Student: The target is an adhesin domain-containing protein from Chromobacteriaceae: MSIVKIGCGLLLLISAAAQAEDVNGIDRLNFSGDALKLDLSADASKPYKLNLEKRNWSDADCKVTVTRMGKDLTFQVKLNRPAGERCKLEVSGNVKPGKQVGVDLKAFDGDLNGQFAAVQLRGQALKVELKGAYGAVSMHGDAVKAEVRASVEELKAQGQAVNLAFDGSARGMTLDGQAVKAEVKLRGAQPAASVDVKGQMVNLDFSAGRQAKLDYQVSGQASKVSGDWANTPGAPLKLRVNGSAVKVSLERD

The starting nanobody is: QVQLVESGGGLVQPGGSLRLSCAASGFTFDLYAMAWFRQAPGKEREGVSWLFTIGGSTTYVDSVKDRFTISRHNANNTVYLQMNMLKPEDTAIYYCAAKDIFDFEFPFGGFDYWGQGTQVTVSS

In silico complex, binder last:
Amino acid sequence: MSIVKIGCGLLLLISAAAQAEDVNGIDRLNFSGDALKLDLSADASKPYKLNLEKRNWSDADCKVTVTRMGKDLTFQVKLNRPAGERCKLEVSGNVKPGKQVGVDLKAFDGDLNGQFAAVQLRGQALKVELKGAYGAVSMHGDAVKAEVRASVEELKAQGQAVNLAFDGSARGMTLDGQAVKAEVKLRGAQPAASVDVKGQMVNLDFSAGRQAKLDYQVSGQASKVSGDWANTPGAPLKLRVNGSAVKVSLERD
Amino acid sequence: QVQLVESGGGLVQPGGSLRLSCAASGFTFDLYAMAWFRQAPGKEREGVSWLFTIGGSTTYVDSVKDRFTISRHNANNTVYLQMNMLKPEDTAIYYCAAKDIFDFEFPFGGFDYWGQGTQVTVSS
């Protein structure tokens, strides 16, 4: 392994030089294997390309393969010794708005900003920040930690532990876990959405604007609902929470 | 505050077995990822195994797979590491560690709480 200084003179990383990948004509990006970090934008005003950066990389222990099949571009990562600081792969760049992203990794750390048609994440440990606008977002992992500041048509998160911070808009949201911790703030004077939360243990802070009407139902063996938000059956904003130990805070701005 | 206390270490012959225990206090046990680490003399600390205390997901490093079993007893706030078919290279100080399950990052993101360690020595 060699130490490489790239540009500006202050990088002290053991890394290979960045590699650019052309993404023109691609409908979907796929990432599979052990682990990687993704920093992706969808901005029509910037060149469409991806860069790969390898850190603490050894060809004996770490392998990445990039393949194109039709309109799919796939990154496969194999890390023989994934613990600690070795064999880190970072993919960053920009794609045309409206693309799809699929992940099937043991560990994923993603930061997406822009307009995407779909984002599908599967893994053991999923950590993601989403900004902008999304059609469908689905996350399925042992641990799911998501921060979403976006409009999302449909959001699904499923796992053993689900931790969501959401500030934006949605038409549908489904959270399903053994333990669910969520803060959900819906924008707009009267959101129209269906939010369904299930778990053995649920801690939900749910909020919207001062004038919003809410149709909610919370059920569980040991449930507690707090806050001053009156229940309005038939309202366009619907919340359903089902669990064994449930704590829900309902607030309005 | 979270406190973790390991026990069950000792001297054992190759091929033998030991069971390590990690007693946890000062937190709601259900909401943590628990892990065992080990550090052999002159080497870096390495992860061995982990589990979520809710849901039961478990992981092992390859060198201990099929020989070590991580388990839990939630009523006693205790995590165990059953170590079978012990080898001299398993000689190390074994540490219990904990991380809030909602902040957990795989493969071995920084753990917030650590025990003092228990010595395991495998020799004739």

Tutor: Every structure and binding outcome here is computed rather than measured.

Student: Numbering sequentially along each chain, does the binder mutation P107L favour binding or disfavour it?

Tutor: It is predicted to disfavour it. The binder's Pro107, in CDR3, rests against target Ala107, and with leucine no reliable pose emerges. Proline's ring restricts the backbone, so it may hold the loop in shape.

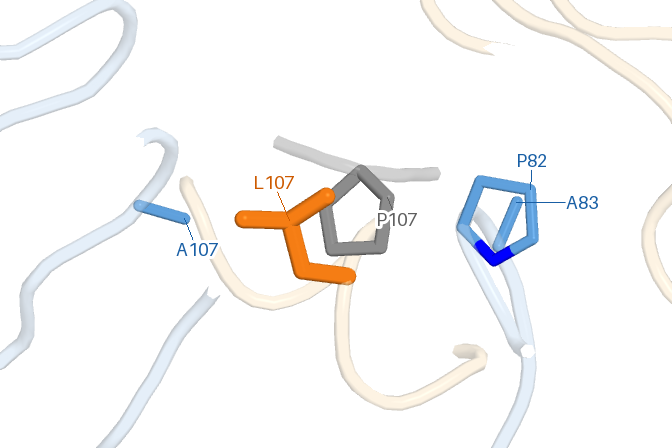
P107L beside target Pro82, Ala83 and Ala107, with the old side chain gray, the new one orange and target residues blue. Only one of the repeated predictions is pictured each time, with dashes for its possible hydrogen bonds; the description keeps to bonds found in a majority of the models.

Student: Tell me what P107K does to affinity.

Tutor: It lowers predicted affinity, again leaving the placement uncertain. Both a greasy and a charged replacement fall short, suggesting that proline's compact rigidity matters. The starting design remains the parent sequence.

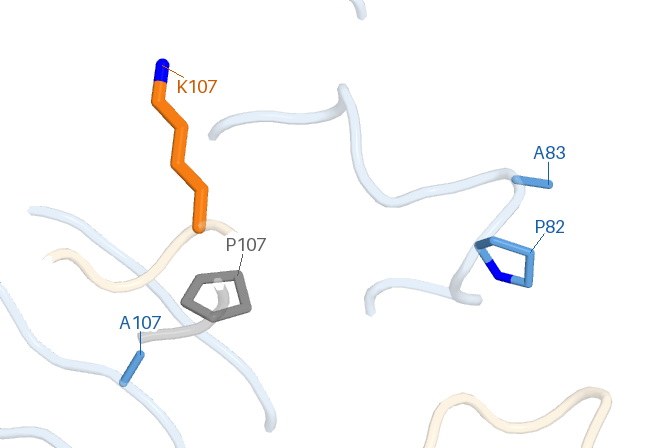
P107K with target Pro82, Ala83 and Ala107.

Student: True or false: I54V/I101L/F108V changes binding very little.

Tutor: False; predicted binding deteriorates. In the parent, CDR2's Ile54 lies against target Gln178, while CDR3's Ile101 meets target Ala161 and its Phe108 grazes target Ala83. The replacements stay hydrophobic but change size or branching. With no dependable pose, I cannot single one out.

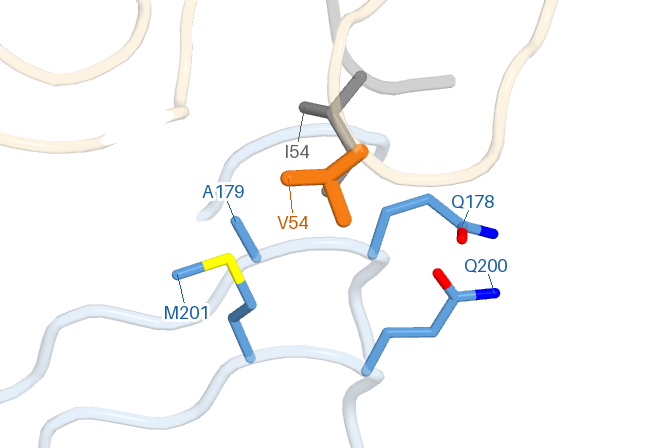
I54V with target Gln178, Ala179, Gln200 and Met201.

Student: Describe the change in predicted affinity from G56L/S57V/F106H.

Tutor: Predicted affinity falls. The binder's Gly56 skims target Gln160, its Ser57 hydrogen-bonds to target Asp142, and its Phe106 sits on target Ala107. Valine cannot make that side-chain bond, and histidine is more polar than phenylalanine. Either could contribute, as could leucine's bulk, but the new pose is unresolved.

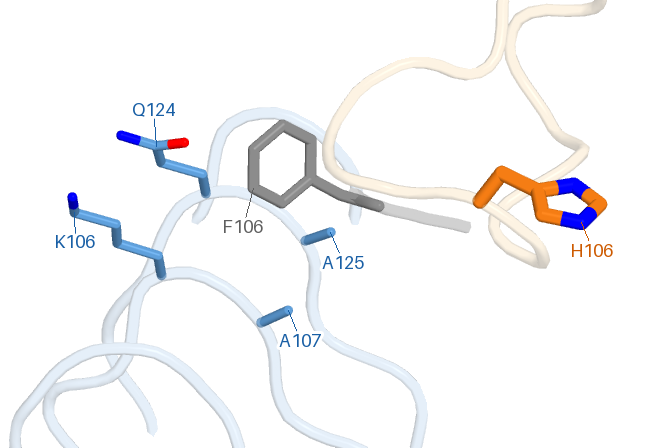
F106H with target Lys106, Ala107, Gln124 and Ala125.

Student: Is it correct to say that D30E/G56N/F102Y outperforms the parent sequence?

Tutor: Correct; it is predicted to, and becomes the new parent. Neither Glu30 in CDR1 nor Asn56 in CDR2 keeps a steady target contact. CDR3's Phe102 lay across target Ala161 to Asn163 and Ala179 to Lys181. Tyrosine keeps the first stretch and adds Lys145, but loses the second and a backbone hydrogen bond to Asn163. The pose shifts, bringing binder Glu46, Ile54 and Ile101 against target Ala83, Gln160 and Ala143, respectively. No single mutation can take the credit.

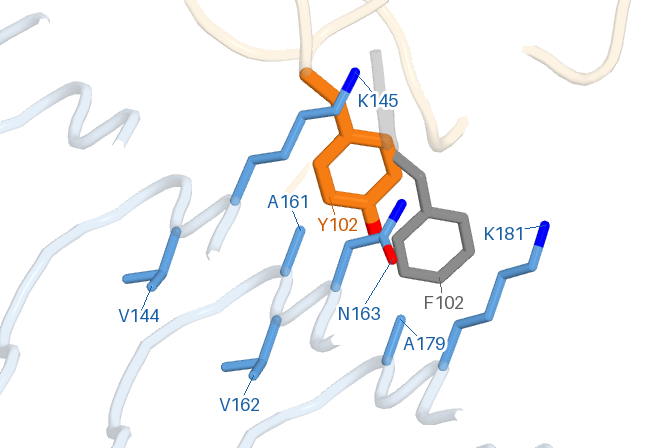
F102Y with target Val144, Lys145, Ala161, Val162, Asn163, Ala179 and Lys181.

Student: Identify the impact of S57K on binding strength.

Tutor: Predicted binding strength increases, so Lys57 is carried forward. Serine's hydrogen bond to target Asp142 becomes a salt bridge, and that charge pairing plausibly explains the gain. The pose moves too: binder Leu31 settles on target Met201, Phe52 on Gln160 and Ile54 on Ala179, while the recent contacts of Ile54 with Gln160, Ile101 with Ala143 and Tyr102 with Lys145 disappear.

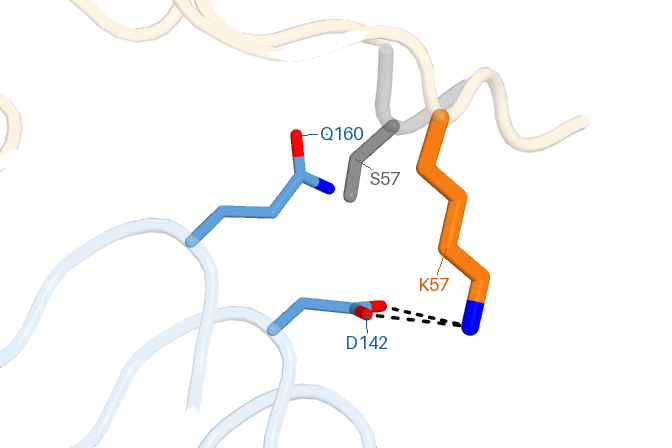
S57K with target Asp142 and Gln160, the old binder laid onto the new pose.

Student: Does Y102G favour binding or disfavour it?

Tutor: It strongly disfavours it in the predictions. The parent's Tyr102 now covers target Val162, Asn163 and Ala179 to Lys181, with the backbone bond to Asn163 restored. Glycine removes the ring and loosens the loop, and no convincing pose remains. This looks like an anchor position.

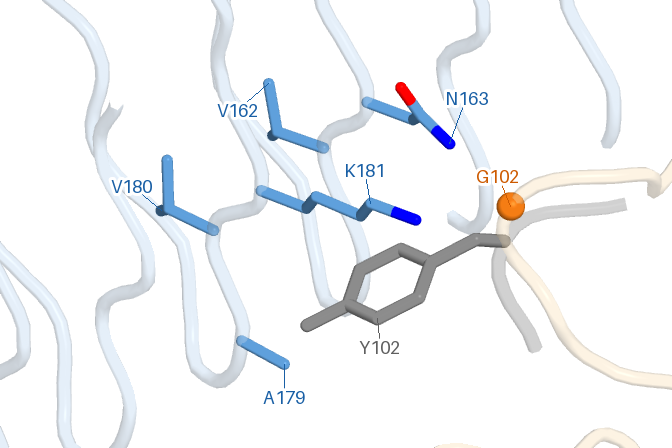
Y102G with target Val162, Asn163, Ala179, Val180 and Lys181.

Student: Tell me what L31V/Y102D/E105Q does to affinity.

Tutor: It sharply lowers predicted affinity. Valine shortens the binder's reach toward target Met201, aspartate replaces the ring at 102 with a small charge, and glutamine cannot form Glu105's salt bridges to target Lys127 and Lys145. The placement is uncertain, and all three may contribute.

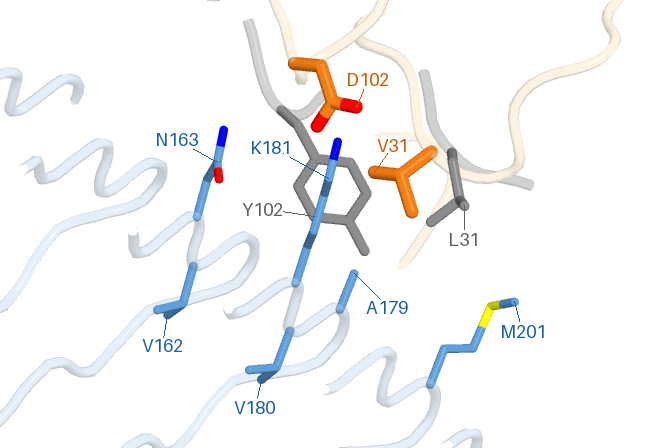
Y102D and L31V on the earlier design's pose, with target Val162, Asn163, Ala179, Val180, Lys181 and Met201.

Student: True or false: I54Y/Y102L/E105W changes binding very little.

Tutor: False; predicted binding deteriorates greatly, with no trustworthy pose. The binder's Ile54 fits against target Gln178, Ala179, Gln200 and Met201, where tyrosine may be too bulky. Leucine lacks the flat face of Tyr102, and tryptophan removes the charge facing the two target lysines. Their effects cannot be separated.

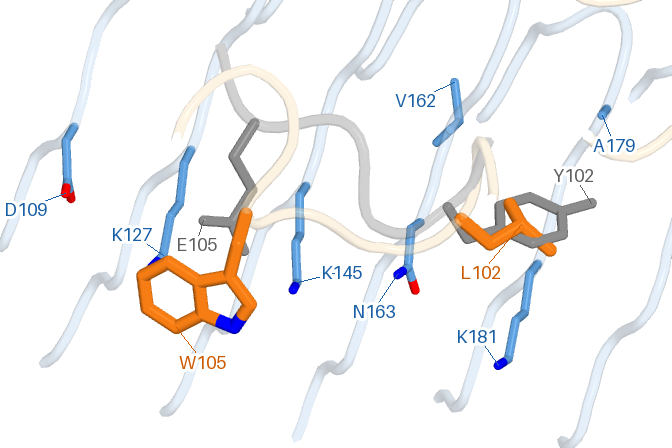
Y102L and E105W on the earlier design's pose, with target Asp109, Lys127, Lys145, Val162, Asn163, Ala179 and Lys181.

Student: Describe the change in predicted affinity from G55S/Y102F/E105D.

Tutor: Predicted affinity rises, making this the parent sequence. The binder's Gly55 only brushed target Gln160 and Gln178, whereas serine hydrogen-bonds to Gln160. Phe102 keeps tyrosine's contacts and adds target Ala161. Yet the shorter Asp105 gives up both salt bridges, just grazing target Ala125 and Lys127, and binder Ile54 leaves Ala179. The gain belongs to the combination.

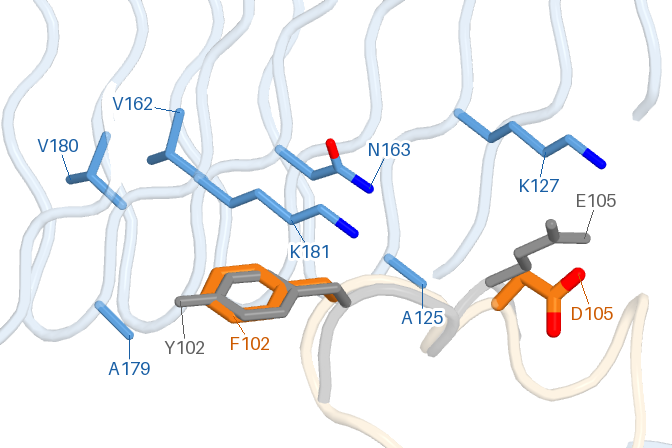
Y102F and E105D with target Ala125, Lys127, Val162, Asn163, Ala179, Val180 and Lys181.

Student: Is it correct to say that F102V/D103P/F108L outperforms the parent sequence?

Tutor: Incorrect; it is predicted to underperform badly, and its pose is unresolved. Besides shrinking the anchor, it removes binder Asp103's salt bridge to target Lys145. It also takes the ring from binder Phe108, which now spreads over target Ala35, Leu36, Ala107, Phe108 and Asp109. Any of these losses could matter.

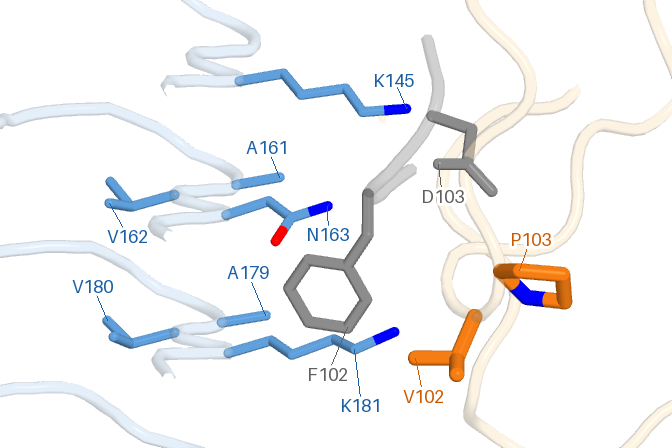
F102V and D103P on the earlier design's pose, with target Lys145, Ala161, Val162, Asn163, Ala179, Val180 and Lys181.

Student: Identify the impact of L31F/F52K/F102R on binding strength.

Tutor: Predicted binding strength decreases steeply. Binder residue 31 grows beside target Met201, and Phe52 loses the ring that lay on target Asp142, Ala143 and Gln160. Arginine at 102 would bring positive charge near target Lys181. Repulsion and lost packing are plausible, but there is no reliable pose to check.

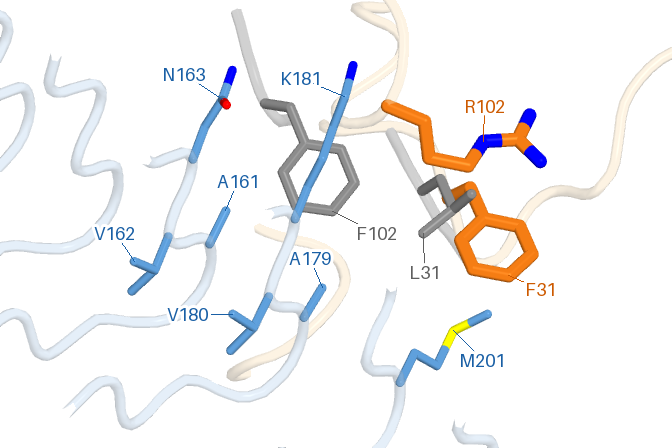
F102R and L31F on the earlier design's pose, with target Ala161, Val162, Asn163, Ala179, Val180, Lys181 and Met201.

Student: Does L31K/W50F/F108M favour binding or disfavour it?

Tutor: It is predicted to disfavour it heavily. The binder's Lys31 scarcely reaches target Met201, and CDR2's residue 50 loses its faint touch on target Gln124. Met108 holds none of phenylalanine's contacts steadily. Binder Phe106 gains target Ala107, while Phe52 leaves Ala143. The vacated patch at 108 is the largest visible loss, though that mutation is not isolated.

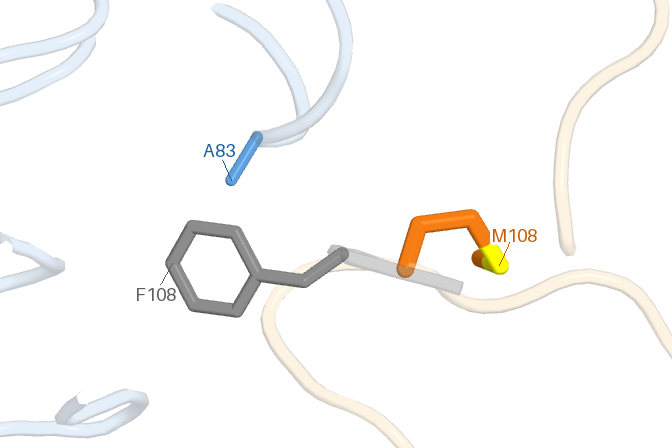
F108M with target Ala83, the old binder laid onto the new pose.

Student: Tell me what D105G does to affinity.

Tutor: It lowers predicted affinity a great deal. The binder's Asp105 only skimmed target Ala125 and Lys127, and glycine still skims Ala125, so contacts hardly explain this. Aspartate may attract the nearby lysines at a distance, or steady CDR3.

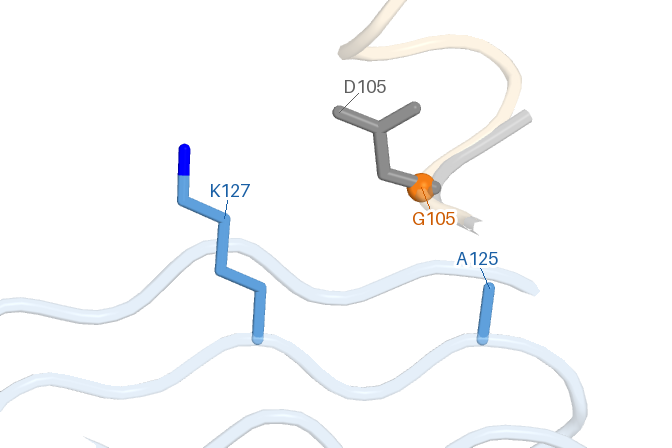
D105G with target Ala125 and Lys127.

Student: True or false: D105I changes binding very little.

Tutor: False; predicted binding deteriorates sharply. Isoleucine actually lies more closely against target Lys127 and Lys145, but offers them no opposite charge. Meanwhile, binder Phe108 loses target Leu36, Ala107 and Phe108. Every uncharged replacement at 105 appears in a poorer design, suggesting that an acid suits this spot.

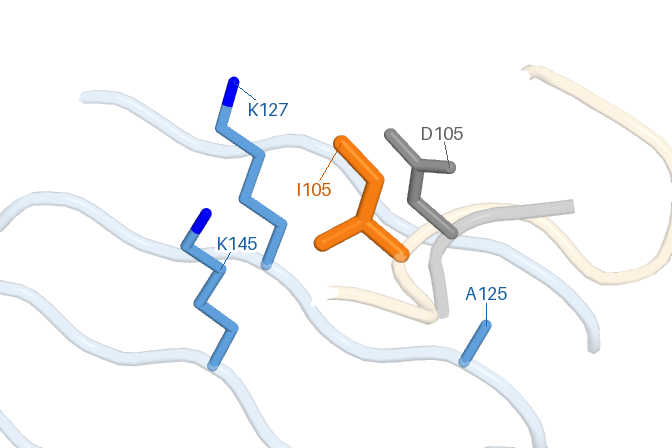
D105I with target Ala125, Lys127 and Lys145.

Student: Describe the change in predicted affinity from F104E.

Tutor: Predicted affinity falls steeply, and the placement becomes uncertain. CDR3's Phe104 covers target Ala125 and Ala143. Those small nonpolar side chains probably leave room for a ring while offering nothing to a buried charge, even with lysines nearby.

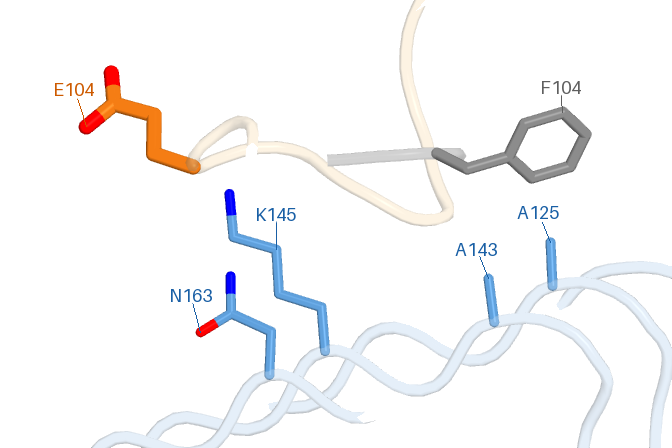
F104E on the earlier design's pose, with target Ala125, Ala143, Lys145 and Asn163.

Student: Which design is best overall?

Tutor: The one carrying D30E/G55S/G56N/S57K/E105D, with Phe102 restored. It has a confidently modelled interface and is predicted to bind far better than the start: QVQLVESGGGLVQPGGSLRLSCAASGFTFELYAMAWFRQAPGKEREGVSWLFTISNKTTYVDSVKDRFTISRHNANNTVYLQMNMLKPEDTAIYYCAAKDIFDFDFPFGGFDYWGQGTQVTVSS

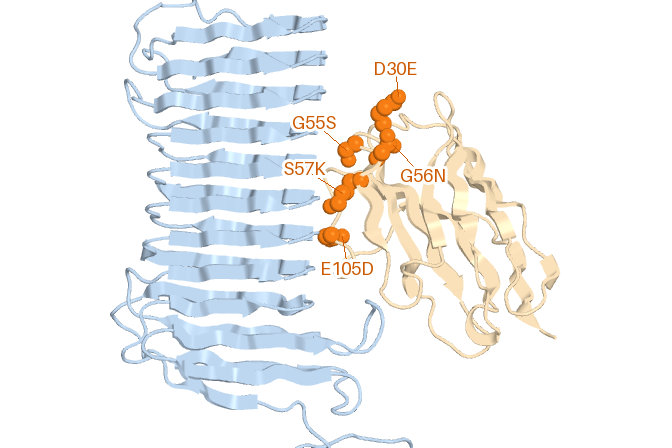
The final complex, target pale blue and binder pale orange, with side chains that differ from the start as orange spheres.

Student: What does this target want from a binder?

Tutor: The predictions favour CDR3 aromatics laid over its alanine-rich strands: Phe102 or Tyr102 around target Val162 and Val180, Phe104 on target Ala125 and Ala143, and, on less direct evidence, Phe108 around target Leu36 and Ala107. They also favour keeping the binder's Pro107.

Complementary charges surround that core: binder Lys57 at target Asp142, Asp103 at target Lys145, and an acid at 105 near target Lys127. In the best model, binder Leu31, Phe52, Ile54 and Ile101 add packing, Ser55 hydrogen-bonds to target Gln160, and framework Glu44 pairs with target Arg86, though none is tested alone.

The predictions argue against shrinking or charging the aromatic anchors, replacing the proline, or trading the acid at 105 for extra hydrophobic contact.